Reading an antibody interface on ribonuclease VapC

The surface covered by the binder was mostly helical, with an arginine-rich stretch, a glutamate-bearing edge and a patch of small and hydrophobic side chains. It belonged to the ribonuclease VapC from a Geodermatophilaceae bacterium, and the binder was an antibody Fv. All structures and outcomes here came from computation, and none from experiment.

The target sequence was: MTRVLLDANVFLHAIGSDAVLRPACRRVLSMVEAGELVGEASALIVDEIVHVRNRRLGDRQQAVADGTAAAALCLLHPVAQEDVEAAMGLFVEAPRLQMRDAIHAAVARRYGLSVVLSRDRGFDGIPGLRRVDPADVEAIAALVAGSG

The starting binder was: VH: QVQLQQSDAELVKPGASVKISCKASGYTYTNLAMHWAKQKPEQGLEWIGYIPPFTGITKYNEKFKGKATLTADKSSSTAYMQLNSLTSEDSAVYFCKRQGIGHWGQGTTLTVSS VL: DIQMTQSPASLSVSVGETVTITCRASENTDMFLAWYQQKQGKSPQLLVYAGDNLADGVPSRFSGSGSGTQYSLKINSLQSEDFGSYYCQHGFFSPSTFGGGTRLEIK

Computed backbone of the complex, before any changes:
């Protein structure tokens, strides 16, 4: 079973309005639900989802419901001090990588994940991680087939 | 493997309350919301509500507010649904279901008989 | 809330026939649609997820299709074990909603 790190934006696009990314991210999340992929994430994605949804909706209860749904889908990993320290090193070396994404990458590496599902090219070039675009149907199919 | 084991069938009198359990195994209970559905004989499924054990913030179908109370016990990985003020209209099979698609409990038959 | 309208409510058909069941959503579901089979006295079992993906162990005579607001479940060359009830479901981030069901009976 192929294990993948889910970027918070996969969940946000699945409940957003982008005509391409919404159905693509919904399809990927349905594969995780069905057990075709093992979805994993750092616990920090809940913070990101709740923050973004609260700012967009102005509805704290709905923002928490959205973050709760994302947390319920995947295996959440704790973010330890060592992850933040490793993330700061990645952040200095990768000028396009945001600090929150550096934390996701650090957690992924500590838990032995080698694939991240994200549209954010800031994940490109991180040693030990391969970025796969959730809208890339062939690459997603290869991940599912490669687990079998 | 994910398994959802529900409590046994119940035969109760009108006006009583009942508490149906759903014990989860094979996944981390604290991350997954538990949904509940009602099915009367030869009828469709009605969604009752859900409880995410992580936050405990429940959401109910308006039809079932006041009828159903959802709770969860993280330490035993068990979700509960209490049904109050029972009538013959509450006679049904009740299912628990893990959030998302795929995994359902076996169902608990409730018979409300005078 | 998304409303799911499923048709037909029941069908009386013979083994070997081809059956199509439809589900219409009140809003675009963007493939967040699953199909379940329910045998009498049993819990629903997943057949199709994401509109057109077969779940593990489901025979190839089953197929899902559609997009947007219109989805179909097709059963080619119906077998005796295929009789039962069928439901569509929308829901992942929203409260789950189900279609009204289709009872498939032997003629």
């Amino acid at each position: 079973m192929t294990r993948v790190l889910l970027d918070a934006n996969v969940f946000l696009h699945a409940i957003g309005s982008d005509a391409v990314l919404r159905p693509a991210c919904r399809r990927v999340l349905s594969m995780v639900e069905a057990g075709e992929l093992v979805g994993e994430a750092s616990a920090l994605i809940v913070d990101e989802i709740v923050h973004v949804r609260n700012r967009r909706l102005g509805d704290r209860q709905q923002a928490v419901a959205d973050g709760t749904a994302a947390a319920a889908l995947c295996l959440l990993h704790p973010v330890a001090q060592e992850d933040v320290e490793a993330a700061m090193g990645l952040f200095v070396e990768a000028p396009r990588l945001q600090m929150r994404d550096a934390i996701h990458a650090a957690v992924a590496r500590r838990y032995g994940l080698s694939v991240v599902l994200s549209r954010d090219r800031g994940f490109d070039g991180i040693p030990g991680l391969r970025r796969v675009d959730p809208a890339d149907v062939e690459a997603i199919a290869a991940l599912v087939a490669g687990s079998g | 493997q994910v398994q959802l084991q529900q409590s046994d069938a119940e035969l109760v009198k009108p006006g009583a309350s009942v508490k149906i359990s759903c014990k989860a195994s094979g996944y981390t209970y604290t991350n997954l919301a538990m949904h509940w559905a009602k099915q009367k004989p030869e009828q469709g499924l009605e969604w009752i509500g859900y409880i995410p054990p992580f936050t405990g913030i429940t959401k109910y179908n308006e039809k079932f507010k006041g009828k159903a109370t959802l709770t969860a016990d993280k330490s035993s990985s068990t979700a509960y649904m209490q049904l109050n003020s029972l009538t013959s209209e509450d006679s049904a099979v009740y299912f628990c279901k893990r959030q998302g698609i795929g995994h359902w409990g076996q169902g608990t038959t409730l018979t409300v008989s005078s | 809330d998304i409303q799911m309208t499923q048709s037909p409510a029941s069908l009386s058909v013979s083994v070997g026939e081809t059956v199509t069941i439809t589900c219409r959503a009140s809003e675009n579901t963007d493939m967040f649609l699953a199909w379940y089979q329910q045998k009498q006295g049993k819990s629903p079992q997943l057949l199709v997820y994401a509109g057109d993906n077969l779940a593990d162990g489901v025979p190839s005579r089953f197929s899902g299709s559609g997009s947007g607001t219109q989805y179909s479940l097709k059963i080619n060359s119906l077998q005796s074990e295929d009789f039962g009830s069928y439901y569509c479901q929308h829901g992942f981030f929203s409260p789950s909603t189900f279609g009204g069901g289709t009872r498939l009976e032997i003629k």

Residues carry H: for the heavy chain, L: for the light chain and no prefix for the target, and are numbered sequentially along each chain. Each round tested one mutation against the parent sequence, meaning the best design up to that point.

Round one changed H:Asn31 to Thr in CDR-H1, where the asparagine only grazed Ala71, Ala72, Cys74, Leu75 and Leu76. With this mutation, the complex was predicted to form less readily than the parent's. The variant could not be placed reliably on the target. Threonine is branched and lacks the amide, which may have mattered, but such faint contacts left the cause unclear.

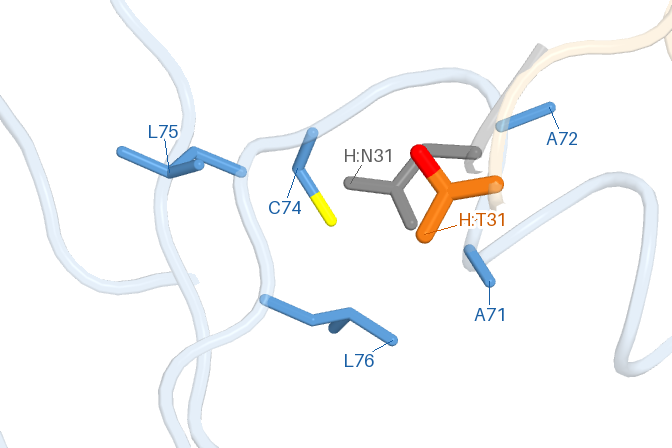
H:Asn31 to Thr beside Ala71, Ala72, Cys74, Leu75 and Leu76, with the old side chain gray, the new one orange and target residues blue. The close-ups each come from a single predicted structure, whose polar contacts are dashed; the text goes by what most predictions agree on, which may be fewer bonds.

Round two changed L:Ala50 to Glu in CDR-L2. The alanine lightly brushed Arg27 and Ser30. The variant was modelled as a worse binder than the parent sequence, and no dependable complex emerged. A glutamate near an arginine looks attractive, but there may have been too little room for a long, charged side chain.

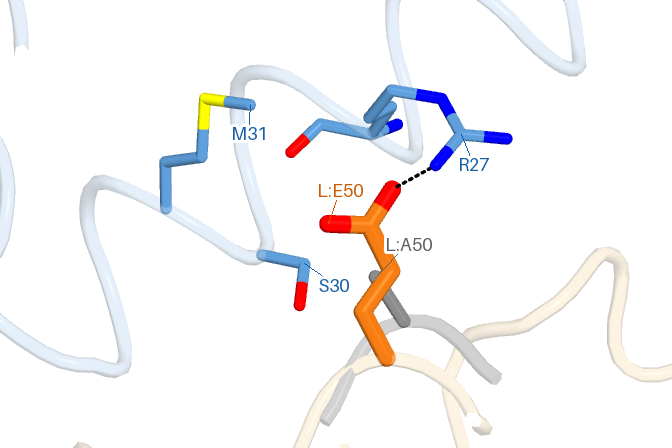
L:Ala50 to Glu, shown with Arg27, Ser30 and Met31.

Round three changed L:Asn53 to Tyr, also in CDR-L2, where the asparagine hydrogen-bonded to Arg27. With tyrosine there, contact with the target was expected to strengthen, and the variant became the parent sequence. The ring lay against Met31 and Val144, suggesting that covering hydrophobic surface was worth more than an exposed hydrogen bond. Elsewhere, H:Ala33 gained a backbone-to-backbone hydrogen bond with Ala72, H:Thr55 met Thr68 and L:Asp30 met Arg26, while L:Thr29 lost its backbone hydrogen bond to Arg26.

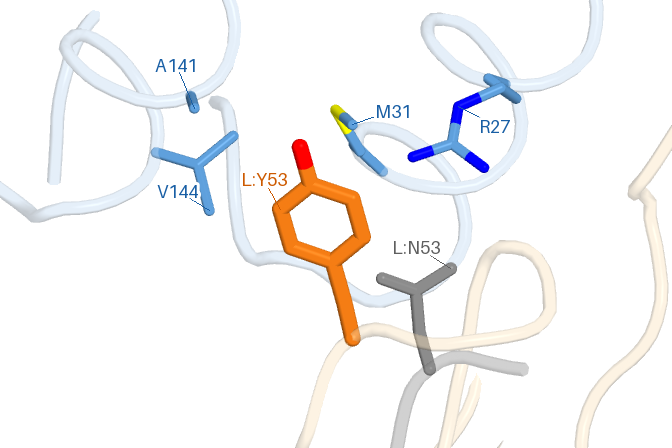
L:Asn53 to Tyr, shown with Arg27, Met31, Ala141 and Val144.

Round four changed L:Tyr49 to Phe, at a framework position resting on Met31, Ala34 and Glu36. The variant was predicted to associate about as readily as the parent, which was retained. Phenylalanine kept those contacts and reached Val144, although neighbouring L:Ala50 lost backbone hydrogen bonds to Arg27 and Ser30. The ring apparently mattered more than its hydroxyl.

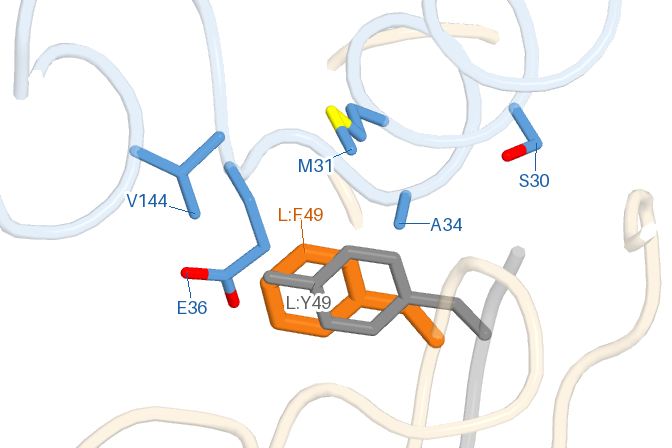
L:Tyr49 to Phe, shown with Ser30, Met31, Ala34, Glu36 and Val144.

For round five, consider L:Asp52 to Tyr, at a CDR-L2 aspartate that formed a salt bridge with Arg27. Relative to the parent sequence, computed affinity was lowered. The variant had no trustworthy binding arrangement. Tyrosine can lie against an arginine but cannot balance its charge, so losing the salt bridge was a likely cause.

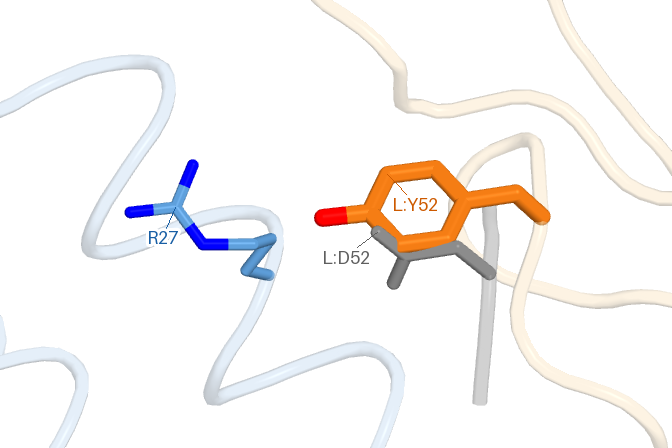
L:Asp52 to Tyr, shown with Arg27.

Round six changed L:Tyr49 to Asp, replacing the ring that covered Met31, Ala34 and Glu36. In silico, affinity declined sharply relative to the parent, and the complex could not be modelled with confidence. Aspartate probably left the hydrophobic surface uncovered while bringing a negative charge close to Glu36.

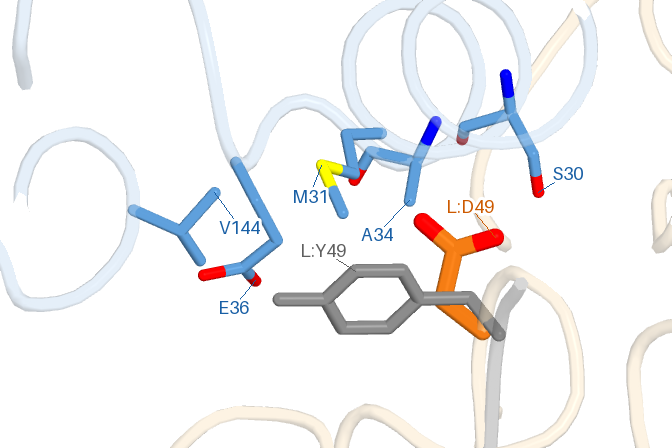
L:Tyr49 to Asp, laid onto the parent's pose, with Ser30, Met31, Ala34, Glu36 and Val144.

Round seven changed L:Tyr49 to Arg, bringing the opposite charge to the same spot over Met31, Ala34 and Glu36. With this mutation, the complex was predicted to form far less readily, and its geometry was uncertain. Repulsion from Glu36 could not account for both arginine and aspartate. The simpler inference was that this site needed an uncharged ring.

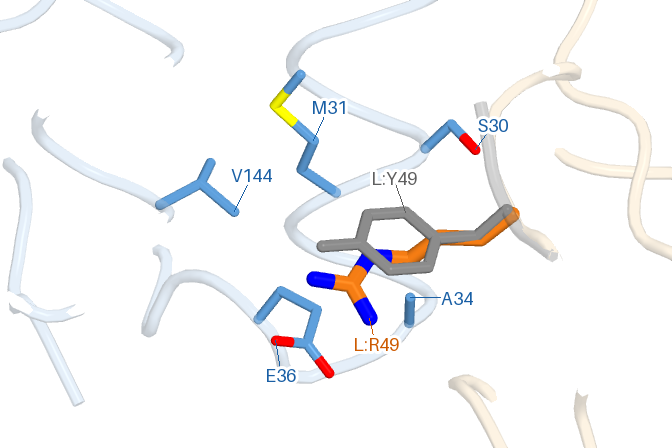
L:Tyr49 to Arg, laid onto the parent's pose, with Ser30, Met31, Ala34, Glu36 and Val144.

Round eight changed H:Asn31 to Phe. In the current parent, this asparagine hydrogen-bonded to the backbone of Ala71 and Cys74. The variant was computed to be a worse binder than the parent sequence. Phenylalanine leaned on Ala71 but could not make those bonds. H:Leu32 lost contact with Leu73, H:Ala33 its bond to Ala72 and L:Phe32 its contact with Leu29, although L:Thr29 regained its bond to Arg26. Taken with the threonine result, this suggested that the amide helped seat CDR-H1 against the target's backbone.

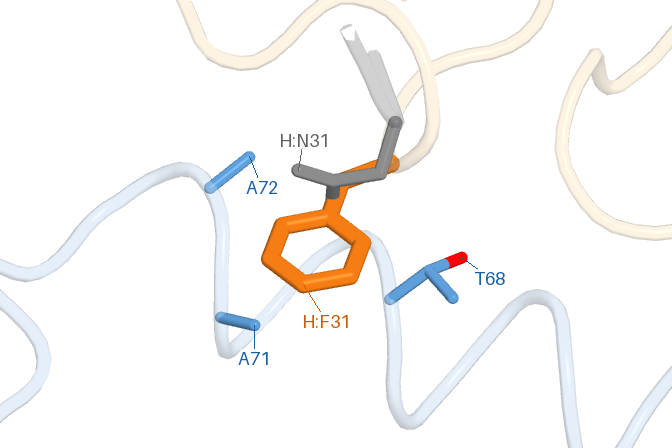
H:Asn31 to Phe, with the old binder laid onto the new pose, beside Thr68, Ala71 and Ala72.

Round nine changed H:Tyr29 to Phe in CDR-H1, where the tyrosine sat against Leu75. Without the hydroxyl, contact with the target was expected to weaken greatly, and no reliable placement was found. Packing against a leucine did not explain so large an effect. The hydroxyl may have supported the loop's shape, but that remained a guess.

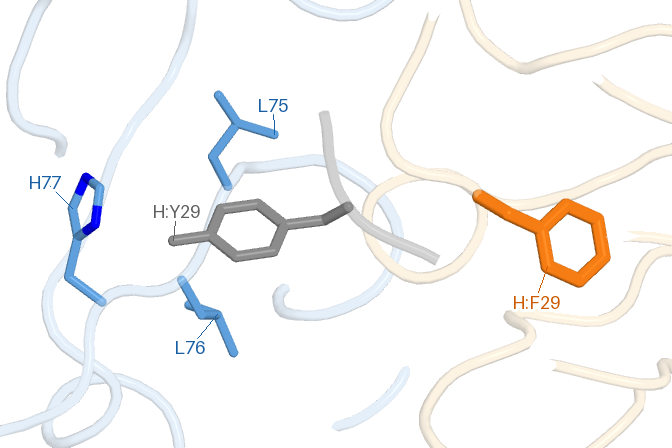
H:Tyr29 to Phe, laid onto the parent's pose, with Leu75, Leu76 and His77.

Round ten changed L:Asp30 to Asn in CDR-L1. The aspartate formed a salt bridge with Arg22 and touched Pro23 and Arg26. The variant was predicted to associate far less readily than the parent, and it yielded no convincing complex. Asparagine has nearly the same shape as aspartate, so the missing negative charge among these arginines was the most likely reason.

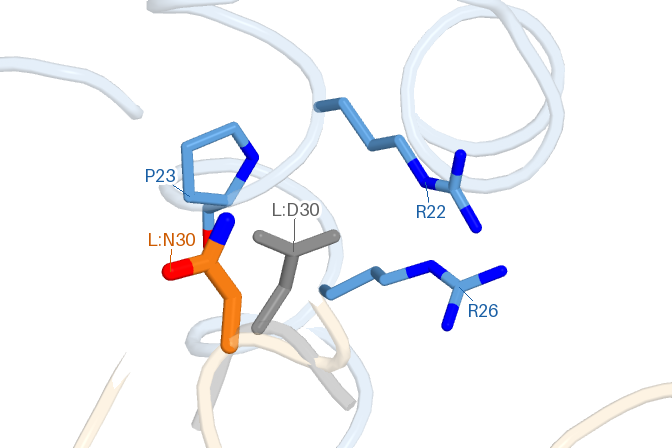
L:Asp30 to Asn, shown with Arg22, Pro23 and Arg26.

For round eleven, consider L:Thr29 to Val, at the adjacent position, which made only glancing contact with Arg26. Computed affinity was neither appreciably raised nor lowered, so the parent stayed. Valine made the same faint contact. Since the two side chains are similar in size and branching, the threonine hydroxyl seemed to contribute little.

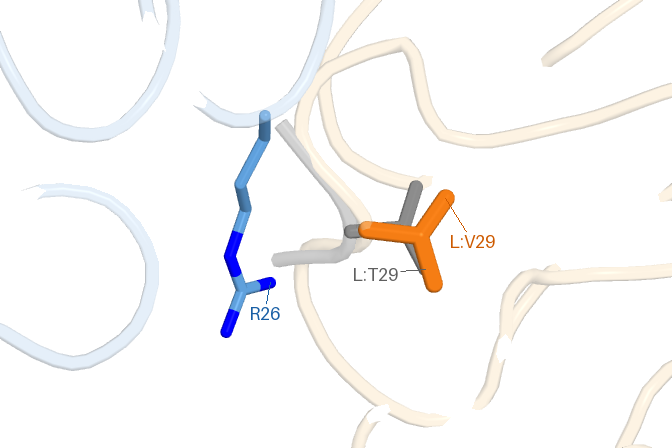
L:Thr29 to Val, shown with Arg26.

Round twelve changed L:Met31 to Tyr, a CDR-L1 residue that lay against Arg27. In silico, affinity improved over the parent, and the mutation was carried forward. Tyrosine kept Arg27 and added Pro23. L:Thr29 recovered its backbone hydrogen bond to Arg26, while L:Ala50 lost its own to Arg27. Aromatic rings pack well against proline rings and arginine side chains, which plausibly explained the gain.

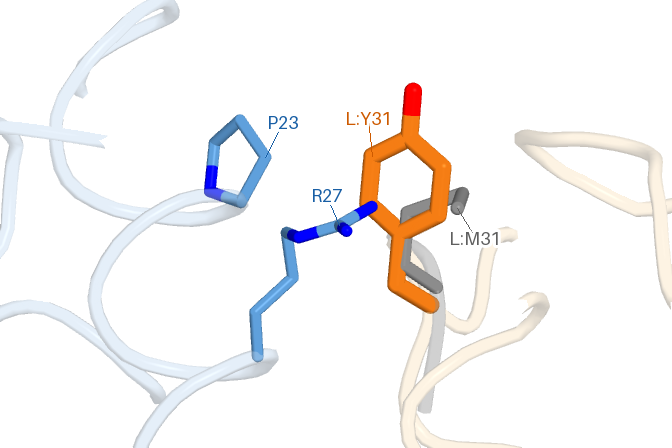
L:Met31 to Tyr, shown with Pro23 and Arg27.

Round thirteen changed L:Tyr49 to Lys. By now the tyrosine touched Val144 as well as Met31, Ala34 and Glu36. With lysine there, the complex was predicted to form far less readily, and no credible arrangement appeared. As with arginine, any attraction to Glu36 apparently could not compensate for losing the ring.

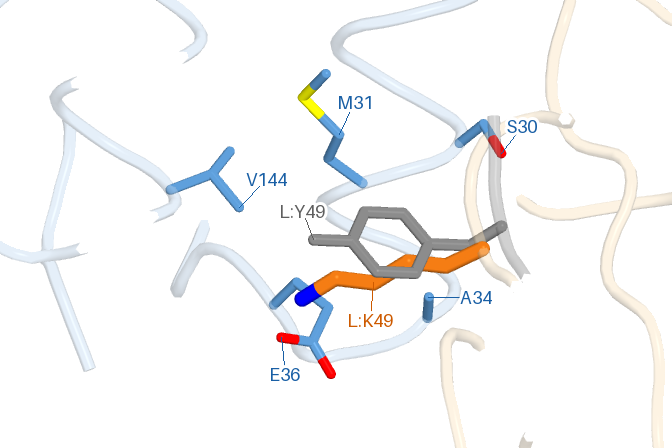
L:Tyr49 to Lys, laid onto the parent's pose, with Ser30, Met31, Ala34, Glu36 and Val144.

Round fourteen changed L:Thr29 to Ile, where the threonine made a backbone hydrogen bond to Arg26. The variant was modelled as a better binder than the parent sequence and replaced it. That bond persisted, and the differences lay elsewhere. H:Gly100 gained a backbone hydrogen bond to Glu33, L:Phe92 took over contact with Ser30 and Glu33 from L:Phe32, and H:Phe54 lost contact with Leu76. Isoleucine's extra bulk may have adjusted the loop in a way valine's did not, although valine had been tested on an earlier parent.

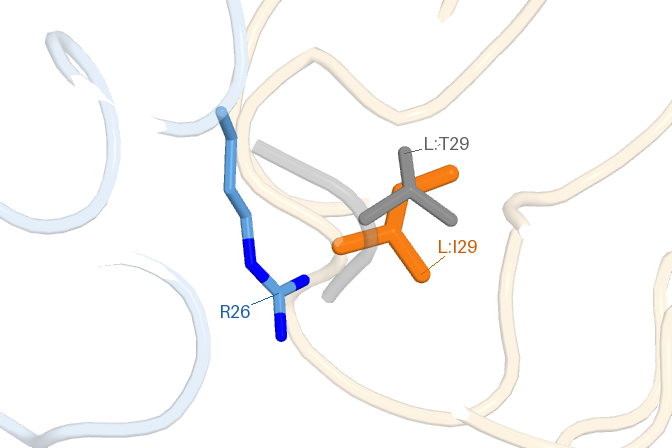
L:Thr29 to Ile, shown with Arg26.

Round fifteen changed H:Gly102 to Ser in CDR-H3, where the glycine scarcely reached Glu33 and Ala34. With serine there, contact with the target was expected to strengthen, and this variant became the parent sequence. Serine only brushed Ala34, so direct contacts did not explain the improvement. Replacing a flexible glycine may have steadied the loop.

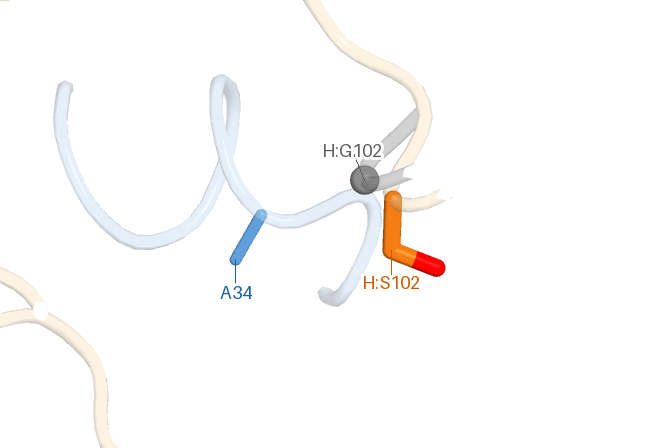
H:Gly102 to Ser, shown with Ala34.

Round sixteen changed H:Gly100 to Ala, at the CDR-H3 residue with a backbone hydrogen bond to Glu33. The variant was predicted to associate about as readily as the parent and was not adopted. Alanine kept the bond and touched Leu73, H:Gln99 gained a hydrogen bond to Glu33, and L:Ala50 met Met31. However, L:Phe92 lost contact with Ser30 and Glu33, so gains and losses may have cancelled.

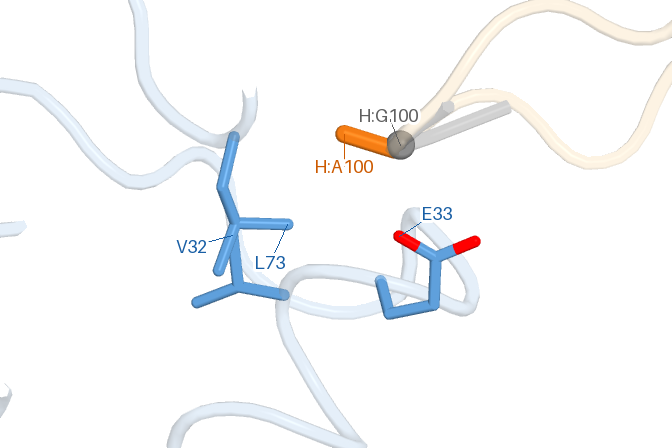
H:Gly100 to Ala, shown with Val32, Glu33 and Leu73.

The best design overall was the one from round fifteen, combining L:Asn53 to Tyr, L:Met31 to Tyr, L:Thr29 to Ile and H:Gly102 to Ser. It was predicted to bind far better than the starting antibody, with a confidently modelled interface.

Its sequence was: VH: QVQLQQSDAELVKPGASVKISCKASGYTYTNLAMHWAKQKPEQGLEWIGYIPPFTGITKYNEKFKGKATLTADKSSSTAYMQLNSLTSEDSAVYFCKRQGISHWGQGTTLTVSS VL: DIQMTQSPASLSVSVGETVTITCRASENIDYFLAWYQQKQGKSPQLLVYAGDYLADGVPSRFSGSGSGTQYSLKINSLQSEDFGSYYCQHGFFSPSTFGGGTRLEIK

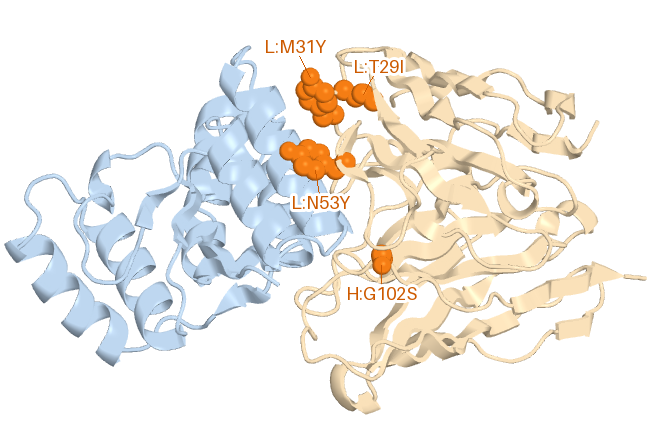
The whole final complex, with the target pale blue, the binder pale orange and the side chains that differ from the start as orange spheres.

So what did this target want from a binder? Along the arginine-rich helix, the predictions favored negative charge in specific places, with L:Asp30 facing Arg22 and L:Asp52 facing Arg27. They also favored aromatic rings: L:Tyr31 over Pro23 and Arg27, L:Tyr53 on Met31, and tyrosine or phenylalanine at L:49 over Met31, Ala34 and Glu36. In the heavy chain, they favored keeping H:Tyr29 against Leu75 and the H:Asn31 amide against the backbone of Ala71 and Cys74. Isoleucine at L:29 and serine at H:102 were preferred too, probably for indirect reasons. The final model also relied on positions that were never varied, including L:Phe93 on Ile15, Leu29 and Ala69, and H:Lys97 in a salt bridge with Glu33.

The predictions argued against neutralizing either of those aspartates, putting a charge of either sign at L:49, replacing L:Ala50 with glutamate, giving up the H:Asn31 amide, or removing the hydroxyl from H:Tyr29. Overall, they favored preserving the existing salt bridges and extending aromatic cover beside them.